The starting design is an antibody Fv that sits against a helix and neighbouring loops of a putative transcriptional regulator from Bacillus.

Target: MKKSEQILEAIDELTKEKGFPPSVREIGERVGLKSSSTTKGHLDRLRKKGLVDWEEGKPRTLHILYKEKATI

Starting design: VH: QVQLQESGPGLVAPSQSLSITCTVSGFDLTKADLNWVRQPPGKGLEWLGMIRNNGKTYYNSALKSRLSISKDNSKSQVFLKMNSLHTDDTARYYCARYIGTQMDYWGQGTTVTVSS VL: DIVLTQSPASLSASVGETVTITCRASGNREFYVAWYQQKQGKSPQLLVYYTTRLDDGVPSRFSGSGSGTQYSLKINSLQPDDFGSYYCQHQYNNLITFGGGTKLEIK

This is the structural model for those sequences.
Amino acid sequence: MKKSEQILEAIDELTKEKGFPPSVREIGERVGLKSSSTTKGHLDRLRKKGLVDWEEGKPRTLHILYKEKATI
Amino acid sequence: QVQLQESGPGLVAPSQSLSITCTVSGFDLTKADLNWVRQPPGKGLEWLGMIRNNGKTYYNSALKSRLSISKDNSKSQVFLKMNSLHTDDTARYYCARYIGTQMDYWGQGTTVTVSS
Amino acid sequence: DIVLTQSPASLSASVGETVTITCRASGNREFYVAWYQQKQGKSPQLLVYYTTRLDDGVPSRFSGSGSGTQYSLKINSLQPDDFGSYYCQHQYNNLITFGGGTKLEIK
Repeated sequence: MKKSEQILEAIDELTKEKGFPPSVREIGERVGLKSSSTTKGHLDRLRKKGLVDWEEGKPRTLHILYKEKATI
Repeated sequence: QVQLQESGPGLVAPSQSLSITCTVSGFDLTKADLNWVRQPPGKGLEWLGMIRNNGKTYYNSALKSRLSISKDNSKSQVFLKMNSLHTDDTARYYCARYIGTQMDYWGQGTTVTVSS
Repeated sequence: DIVLTQSPASLSASVGETVTITCRASGNREFYVAWYQQKQGKSPQLLVYYTTRLDDGVPSRFSGSGSGTQYSLKINSLQPDDFGSYYCQHQYNNLITFGGGTKLEIK
């Protein structure tokens, strides 16, 4: 499983466990990344692909954009 | 288009078991969760349980001993079984696709009446 | 287990009015909250997810808000099509809870 897919799965799992969005640190810990900057780099790439989004400067606004809501 | 349709027995006697099938189309059951929700006549929504994309199940704690949720990904079907029915189990039963933390598509529901 | 208390249980209002429905979670933590509309004899439909985001096709006169333990659905300028029942919903520890519902009736 690619690291980007592991991160998407972690966001989904952590959000369902906690009832609200995880932090970058919590995601990194779940997927075994030691650096928040490395985790943020993956999240930036996922955002460019349209798979996640967040509000700049606001903590805990990270969420998955579920492309499959419409028929593919 | 995403669609969900419940199919159930209609009328069931007390103490018997209920089986309902949710048939889905327009999405992959390995990429979404699915919830069962019921609504007694004139009452609110009651969550019964969920089957995750990976097959793990979670149940309403009050009903857990009587519930079983399973799925067949290749047939695009999710199954609800409830044992030891009471008249209080009379309700409309829905399946709903769960994405993120919300139920974005619902079936039309199927009415189950538990009566002698 | 988190209790989700929705108020009011019923509400009568006229077309053109603004109404607010509230949902309070037990405990002391933040949640994503979803809101659903159910018209008489129909299935529920998603209105709001992630507390504040409108589902596609939902009119902008609907808005969700809240944080901590208090969440609201506001409907500005009620239309005839808005009458029905409304439910809040949250999730914690992979378990899902609905509020008790609010029946919005025409005055």

Numbering runs sequentially along each chain. Target Lys16 is central, forming a salt bridge with heavy-chain Asp33 and hydrogen bonds with both CDR3 loops. Heavy-chain Arg52 pairs with target Asp12, heavy-chain Ile99 rests on target Tyr66, and light-chain Tyr32 covers target Thr15 and Pro21. All structures and outcomes here are computed predictions rather than measurements. Each variant is compared with its parent, the best design so far, and only improvements are carried forward.

Is changing light-chain Tyr50 to Val and Tyr92 to Phe deleterious to binding? Yes, it is predicted to be. Val50 still meets target His63, and Phe92 still meets target Lys18. Valine may cover histidine less well than a ring does, but the two substitutions cannot be judged separately.

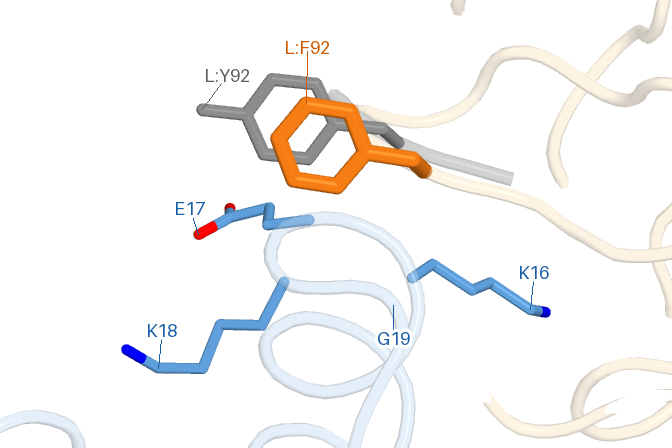
Light-chain Tyr92 to Phe near target Lys18, with the old side chain gray, the new one orange and target residues blue. These views use one predicted model apiece and draw its polar contacts as dashes; a bond that most other predictions lack is treated as absent in the text.

What is the expected affinity change for heavy-chain Arg97 to Ala with light-chain Tyr32 to His? A decrease. Ala97 gives up a marginal contact with target Glu68. His32 loses target Thr15, although it gains target Phe20 and a hydrogen bond to the backbone of target Arg60. Either substitution could be responsible.

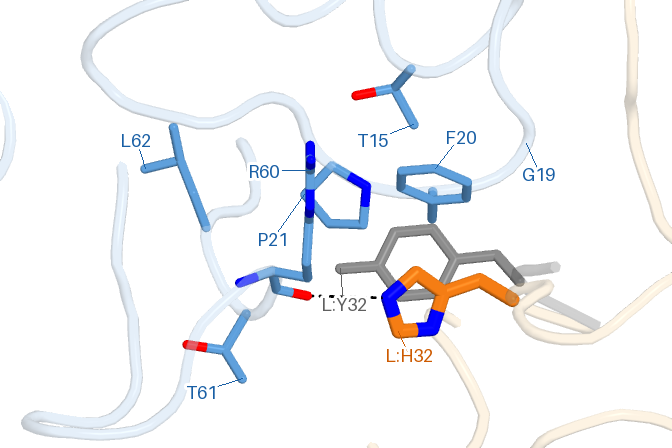
Light-chain Tyr32 to His among target Thr15, Phe20, Pro21 and Arg60.

How does light-chain Tyr32 to Glu compare with the parent? It probably underperforms. The backbone hydrogen bond to target Gly19 survives, but packing again moves from target Thr15 to Phe20. This largely nonpolar patch may prefer tyrosine's broad ring to a charged or smaller side chain.

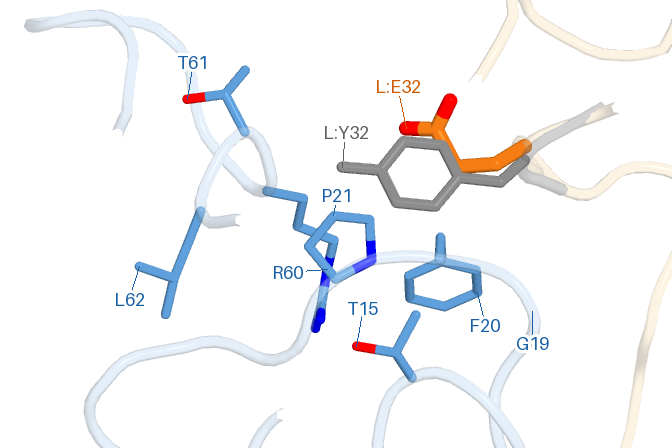
Light-chain Tyr32 to Glu beside target Thr15, Gly19, Phe20 and Pro21.

Is heavy-chain Tyr98 to Gln predicted to improve on the parent? Yes, and it becomes the new parent. Tyrosine presses against target Lys16, whereas glutamine only grazes it, and light-chain Gln91 loses its hydrogen bond to that lysine's backbone. These contacts do not explain the gain.

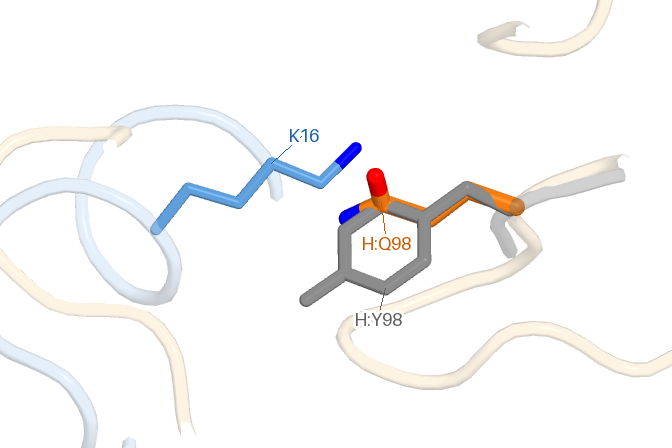
Heavy-chain Tyr98 to Gln beside target Lys16.

Could heavy-chain Asn54 to Lys give a tighter hold on the target? No, the modelled hold stays similar. Asparagine has no lasting contact, while lysine forms a salt bridge with target Glu9. The cost of drawing both charges away from water may cancel their attraction.

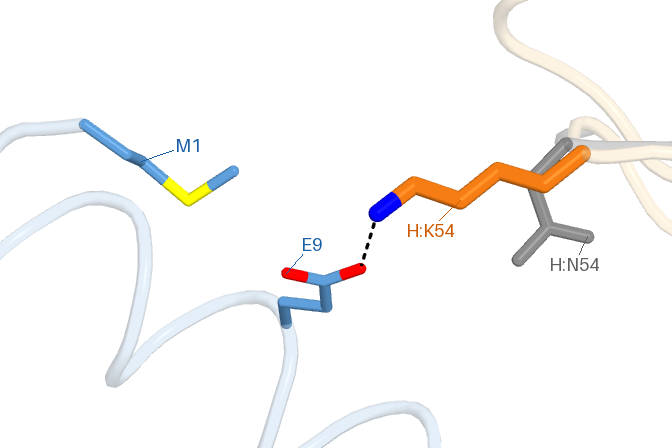
Heavy-chain Asn54 to Lys with target Met1 and Glu9.

Is light-chain Glu30 to Trp deleterious to binding? No, it is predicted to be neutral. Glutamate skims target Lys18, Gly19 and Phe20, while tryptophan lies against target Phe20 and Arg60. Extra bulk here seems to be tolerated without adding much.

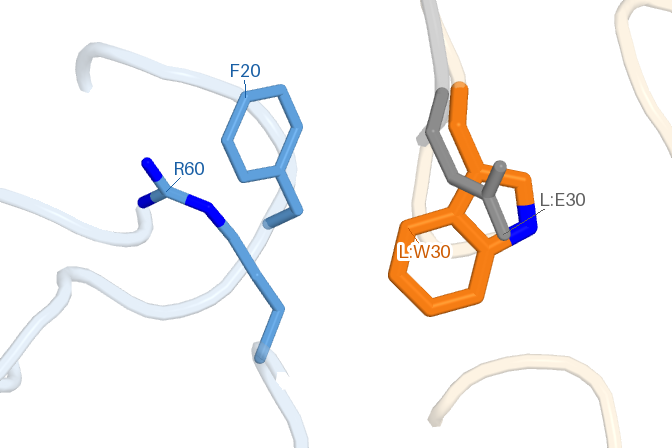
Light-chain Glu30 to Trp near target Phe20 and Arg60.

What affinity change is expected for heavy-chain Gly100 to Asn? An increase, so this variant becomes the parent. Glycine by now only brushes target Asp12, Lys16 and Tyr66. Asparagine makes a backbone hydrogen bond with target Lys16, packs against target His63 and Ile64, and hydrogen-bonds to the latter's backbone. The pose also shifts, bringing heavy-chain Arg52 to target Glu9 and Lys16, and heavy-chain Arg97 to target Tyr66. A small polar side chain plausibly fills unused space, though the repositioning may contribute too.

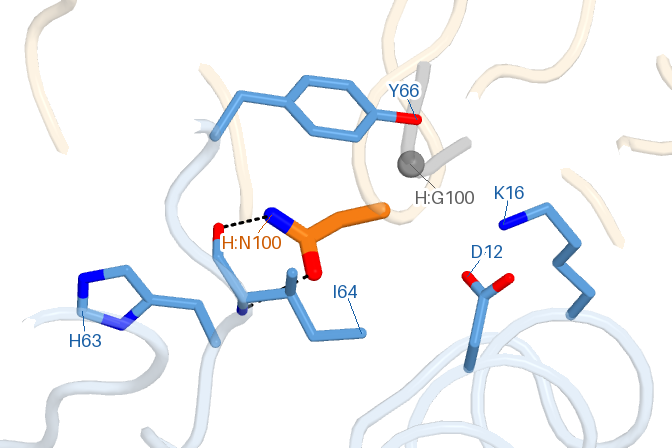
Heavy-chain Gly100 to Asn among target Lys16, His63 and Ile64.

How does heavy-chain Ala32 to Tyr with Thr101 to Val fare against the parent? It probably falls short. The tyrosine turns a faint contact with target Tyr66 into packing, and valine keeps threonine's contact with target Thr15. However, heavy-chain Arg52 and Arg97 lose their newly acquired contacts, which may outweigh the added ring.

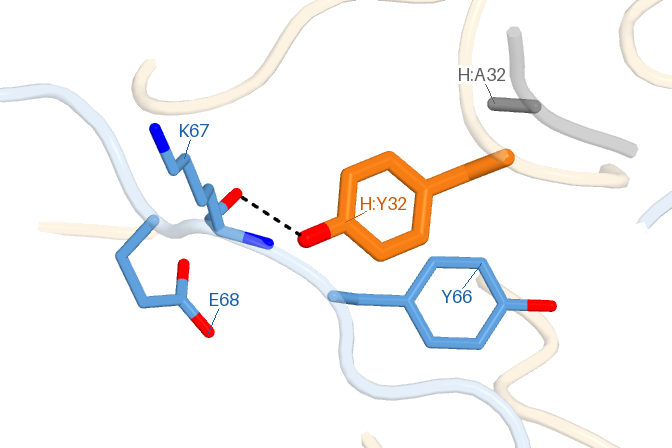
Heavy-chain Ala32 to Tyr near target Tyr66, Lys67 and Glu68.

Is heavy-chain Gln102 to Phe a predicted improvement? No, it is a step backward. Glutamine makes no stable contact, and phenylalanine scarcely reaches target Tyr66. As the pose moves, heavy-chain Arg97 and Gln98 lose contacts with that tyrosine, and Gln98 also loses the packing it has against target Lys16 in this parent. The ring appears to disturb more than it supplies.

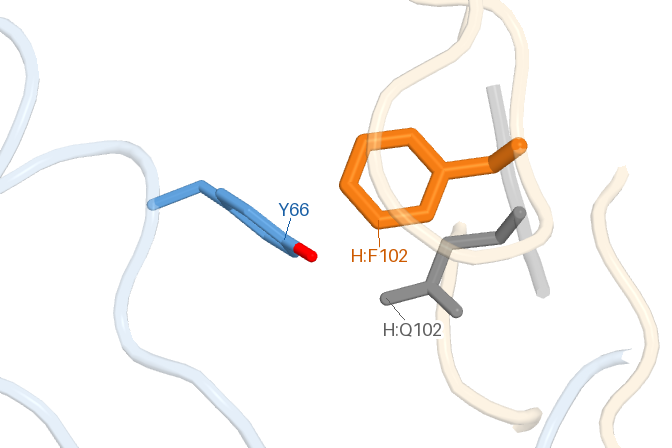
Heavy-chain Gln102 to Phe beside target Tyr66.

Could heavy-chain Ala32 to Tyr with Ile99 to Phe tighten the hold? No, the computed hold is looser. Phe99 adds target Ile64 to isoleucine's contacts with target Leu65 and Tyr66, but the new tyrosine finds no steady partner. The pose shifts, and heavy-chain Arg52 and Arg97 again lose contacts. Both variants containing Ala32 to Tyr do worse, which casts suspicion on it without isolating it.

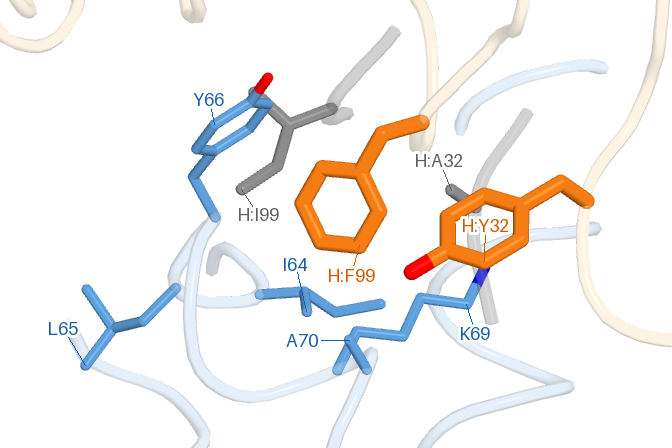
Heavy-chain Ile99 to Phe and Ala32 to Tyr with target Ile64, Leu65 and Tyr66.

Is heavy-chain Ile99 to Phe with Gln102 to Phe deleterious? No, it is predicted to be advantageous, and both substitutions pass into the parent. Phe99 again spans target Ile64, Leu65 and Tyr66, while Phe102 now packs against Tyr66. In the shifted pose, heavy-chain Asn100 hydrogen-bonds to target Asp12 and meets target Thr15, and heavy-chain Thr101 reaches target Lys16, although heavy-chain Arg97 and Gln98 lose contacts. Since Phe102 alone does worse, its value seems to depend on Phe99, perhaps because the rings seat the loop together. Phe99 is untested alone.

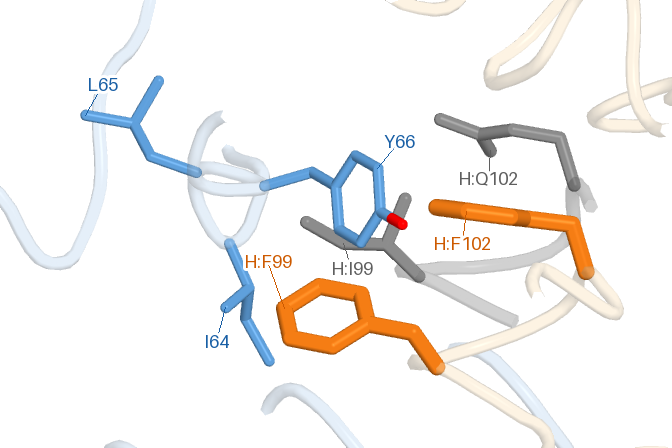
Heavy-chain Ile99 to Phe and Gln102 to Phe with target Ile64, Leu65 and Tyr66.

What is the expected affinity change for heavy-chain Thr101 to Val? None to speak of. The two side chains have similar shapes and both lie against target Thr15 and Lys16, suggesting that the hydroxyl matters little.

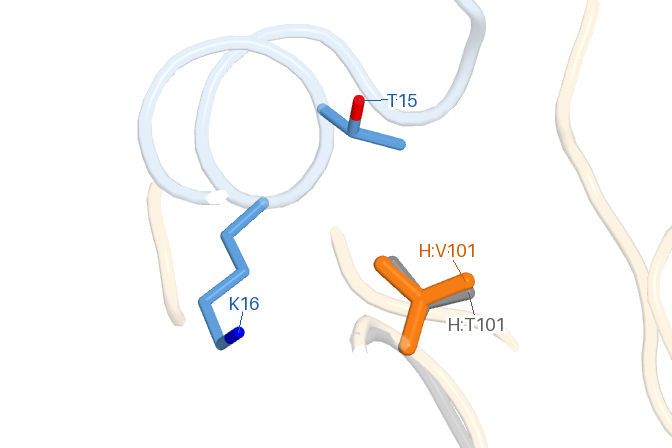
Heavy-chain Thr101 to Val beside target Thr15 and Lys16.

How does light-chain Gln91 to Met compare with the parent? It probably matches it. Both side chains rest on target Lys16, although heavy-chain Thr101 loses its contact with that lysine. Reach may matter more than polarity here.

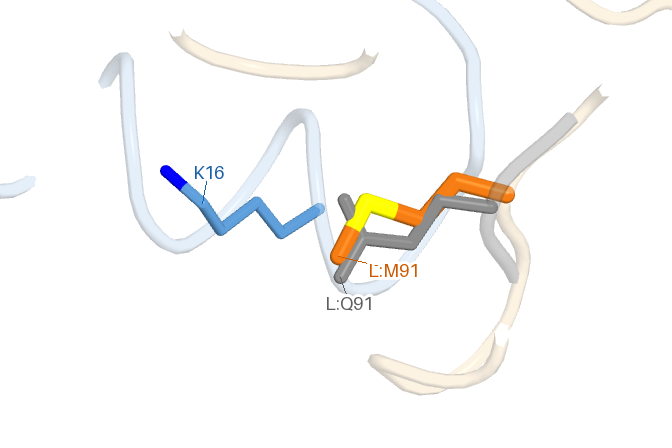
Light-chain Gln91 to Met beside target Lys16.

Is heavy-chain Asn54 to Lys with light-chain Gln91 to Met predicted to be an improvement? No, it is roughly equal. Lys54 again adds a salt bridge to target Glu9, and Met91 keeps the packing on target Lys16. Two separately neutral substitutions stay neutral together.

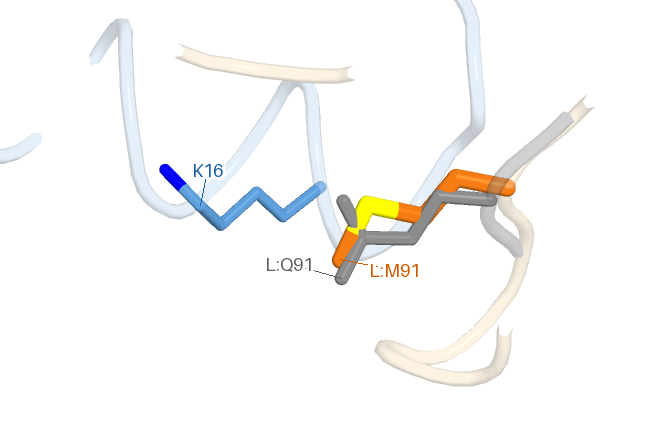
Light-chain Gln91 to Met in the paired variant, with target Lys16.

Could light-chain Glu30 to Asn give a tighter hold? No, the predicted hold stays similar. In this parent glutamate lies against target Phe20, and asparagine does likewise. Together with the tryptophan variant, this suggests a position indifferent to size and to losing its charge.

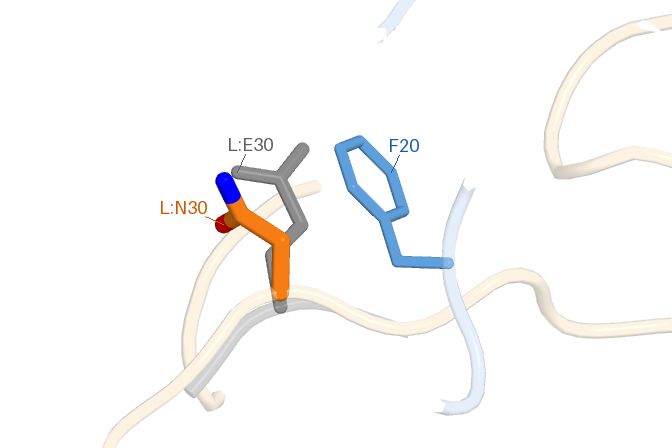
Light-chain Glu30 to Asn beside target Phe20.

Is heavy-chain Thr101 to Tyr with light-chain Asn94 to Lys deleterious? Yes, and the predicted loss is large. Tyr101 gives up threonine's packing on target Thr15 and Lys16, and light-chain Glu30 and Tyr32 lose target Phe20. Lys94 keeps the backbone hydrogen bond to target Lys16, adding packing and a salt bridge to target Glu13. Tyrosine may be too bulky for a site that accepts threonine or valine, but the lysine could share the blame.

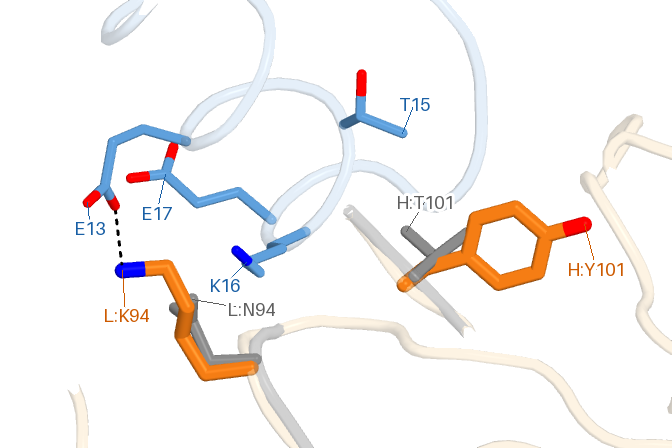
Light-chain Asn94 to Lys and heavy-chain Thr101 to Tyr with target Glu13, Thr15, Lys16 and Glu17.

The best design overall carries heavy-chain Tyr98 to Gln, Ile99 to Phe, Gly100 to Asn and Gln102 to Phe. It is predicted to bind far better than the starting design, with a confidently modelled interface.

Final design: VH: QVQLQESGPGLVAPSQSLSITCTVSGFDLTKADLNWVRQPPGKGLEWLGMIRNNGKTYYNSALKSRLSISKDNSKSQVFLKMNSLHTDDTARYYCARQFNTFMDYWGQGTTVTVSS VL: DIVLTQSPASLSASVGETVTITCRASGNREFYVAWYQQKQGKSPQLLVYYTTRLDDGVPSRFSGSGSGTQYSLKINSLQPDDFGSYYCQHQYNNLITFGGGTKLEIK

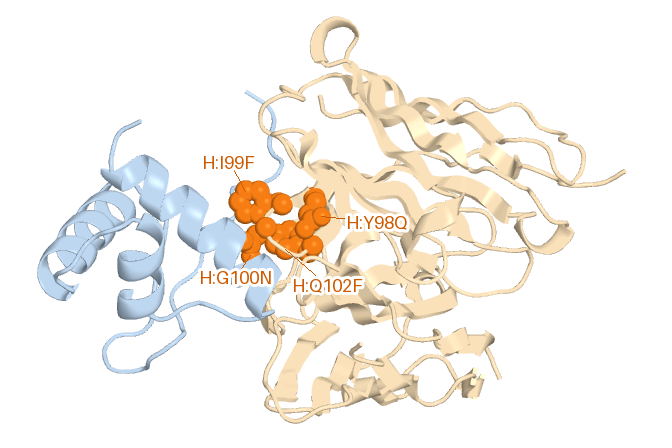
The final complex, with the target pale blue, the binder pale orange and the side chains that differ from the start as orange spheres.

The predictions favor a heavy-chain CDR3 that bridges two target surfaces. Paired phenylalanines at heavy-chain 99 and 102 cover target Ile64 to Tyr66, while a polar asparagine at heavy-chain 100 and a compact threonine or valine at 101 meet the target helix around Asp12, Thr15 and Lys16. Glutamine is preferred to tyrosine at heavy-chain 98.

Around this core, the favored design keeps the salt bridges from heavy-chain Asp33 and Arg52 to target Lys16 and Asp12, and from light-chain Asp55 to target Lys69. It also keeps light-chain Tyr32 over target Pro21, light-chain Tyr50 against target His63, and the backbone hydrogen bonds of light-chain 93 and 94. The substitutions tried at heavy-chain 54 and light-chain 30 and 91 offer little. The predictions discourage glutamate at light-chain 32 and phenylalanine at heavy-chain 102 without its partner, and, less certainly, tyrosine at heavy-chain 32 or 101.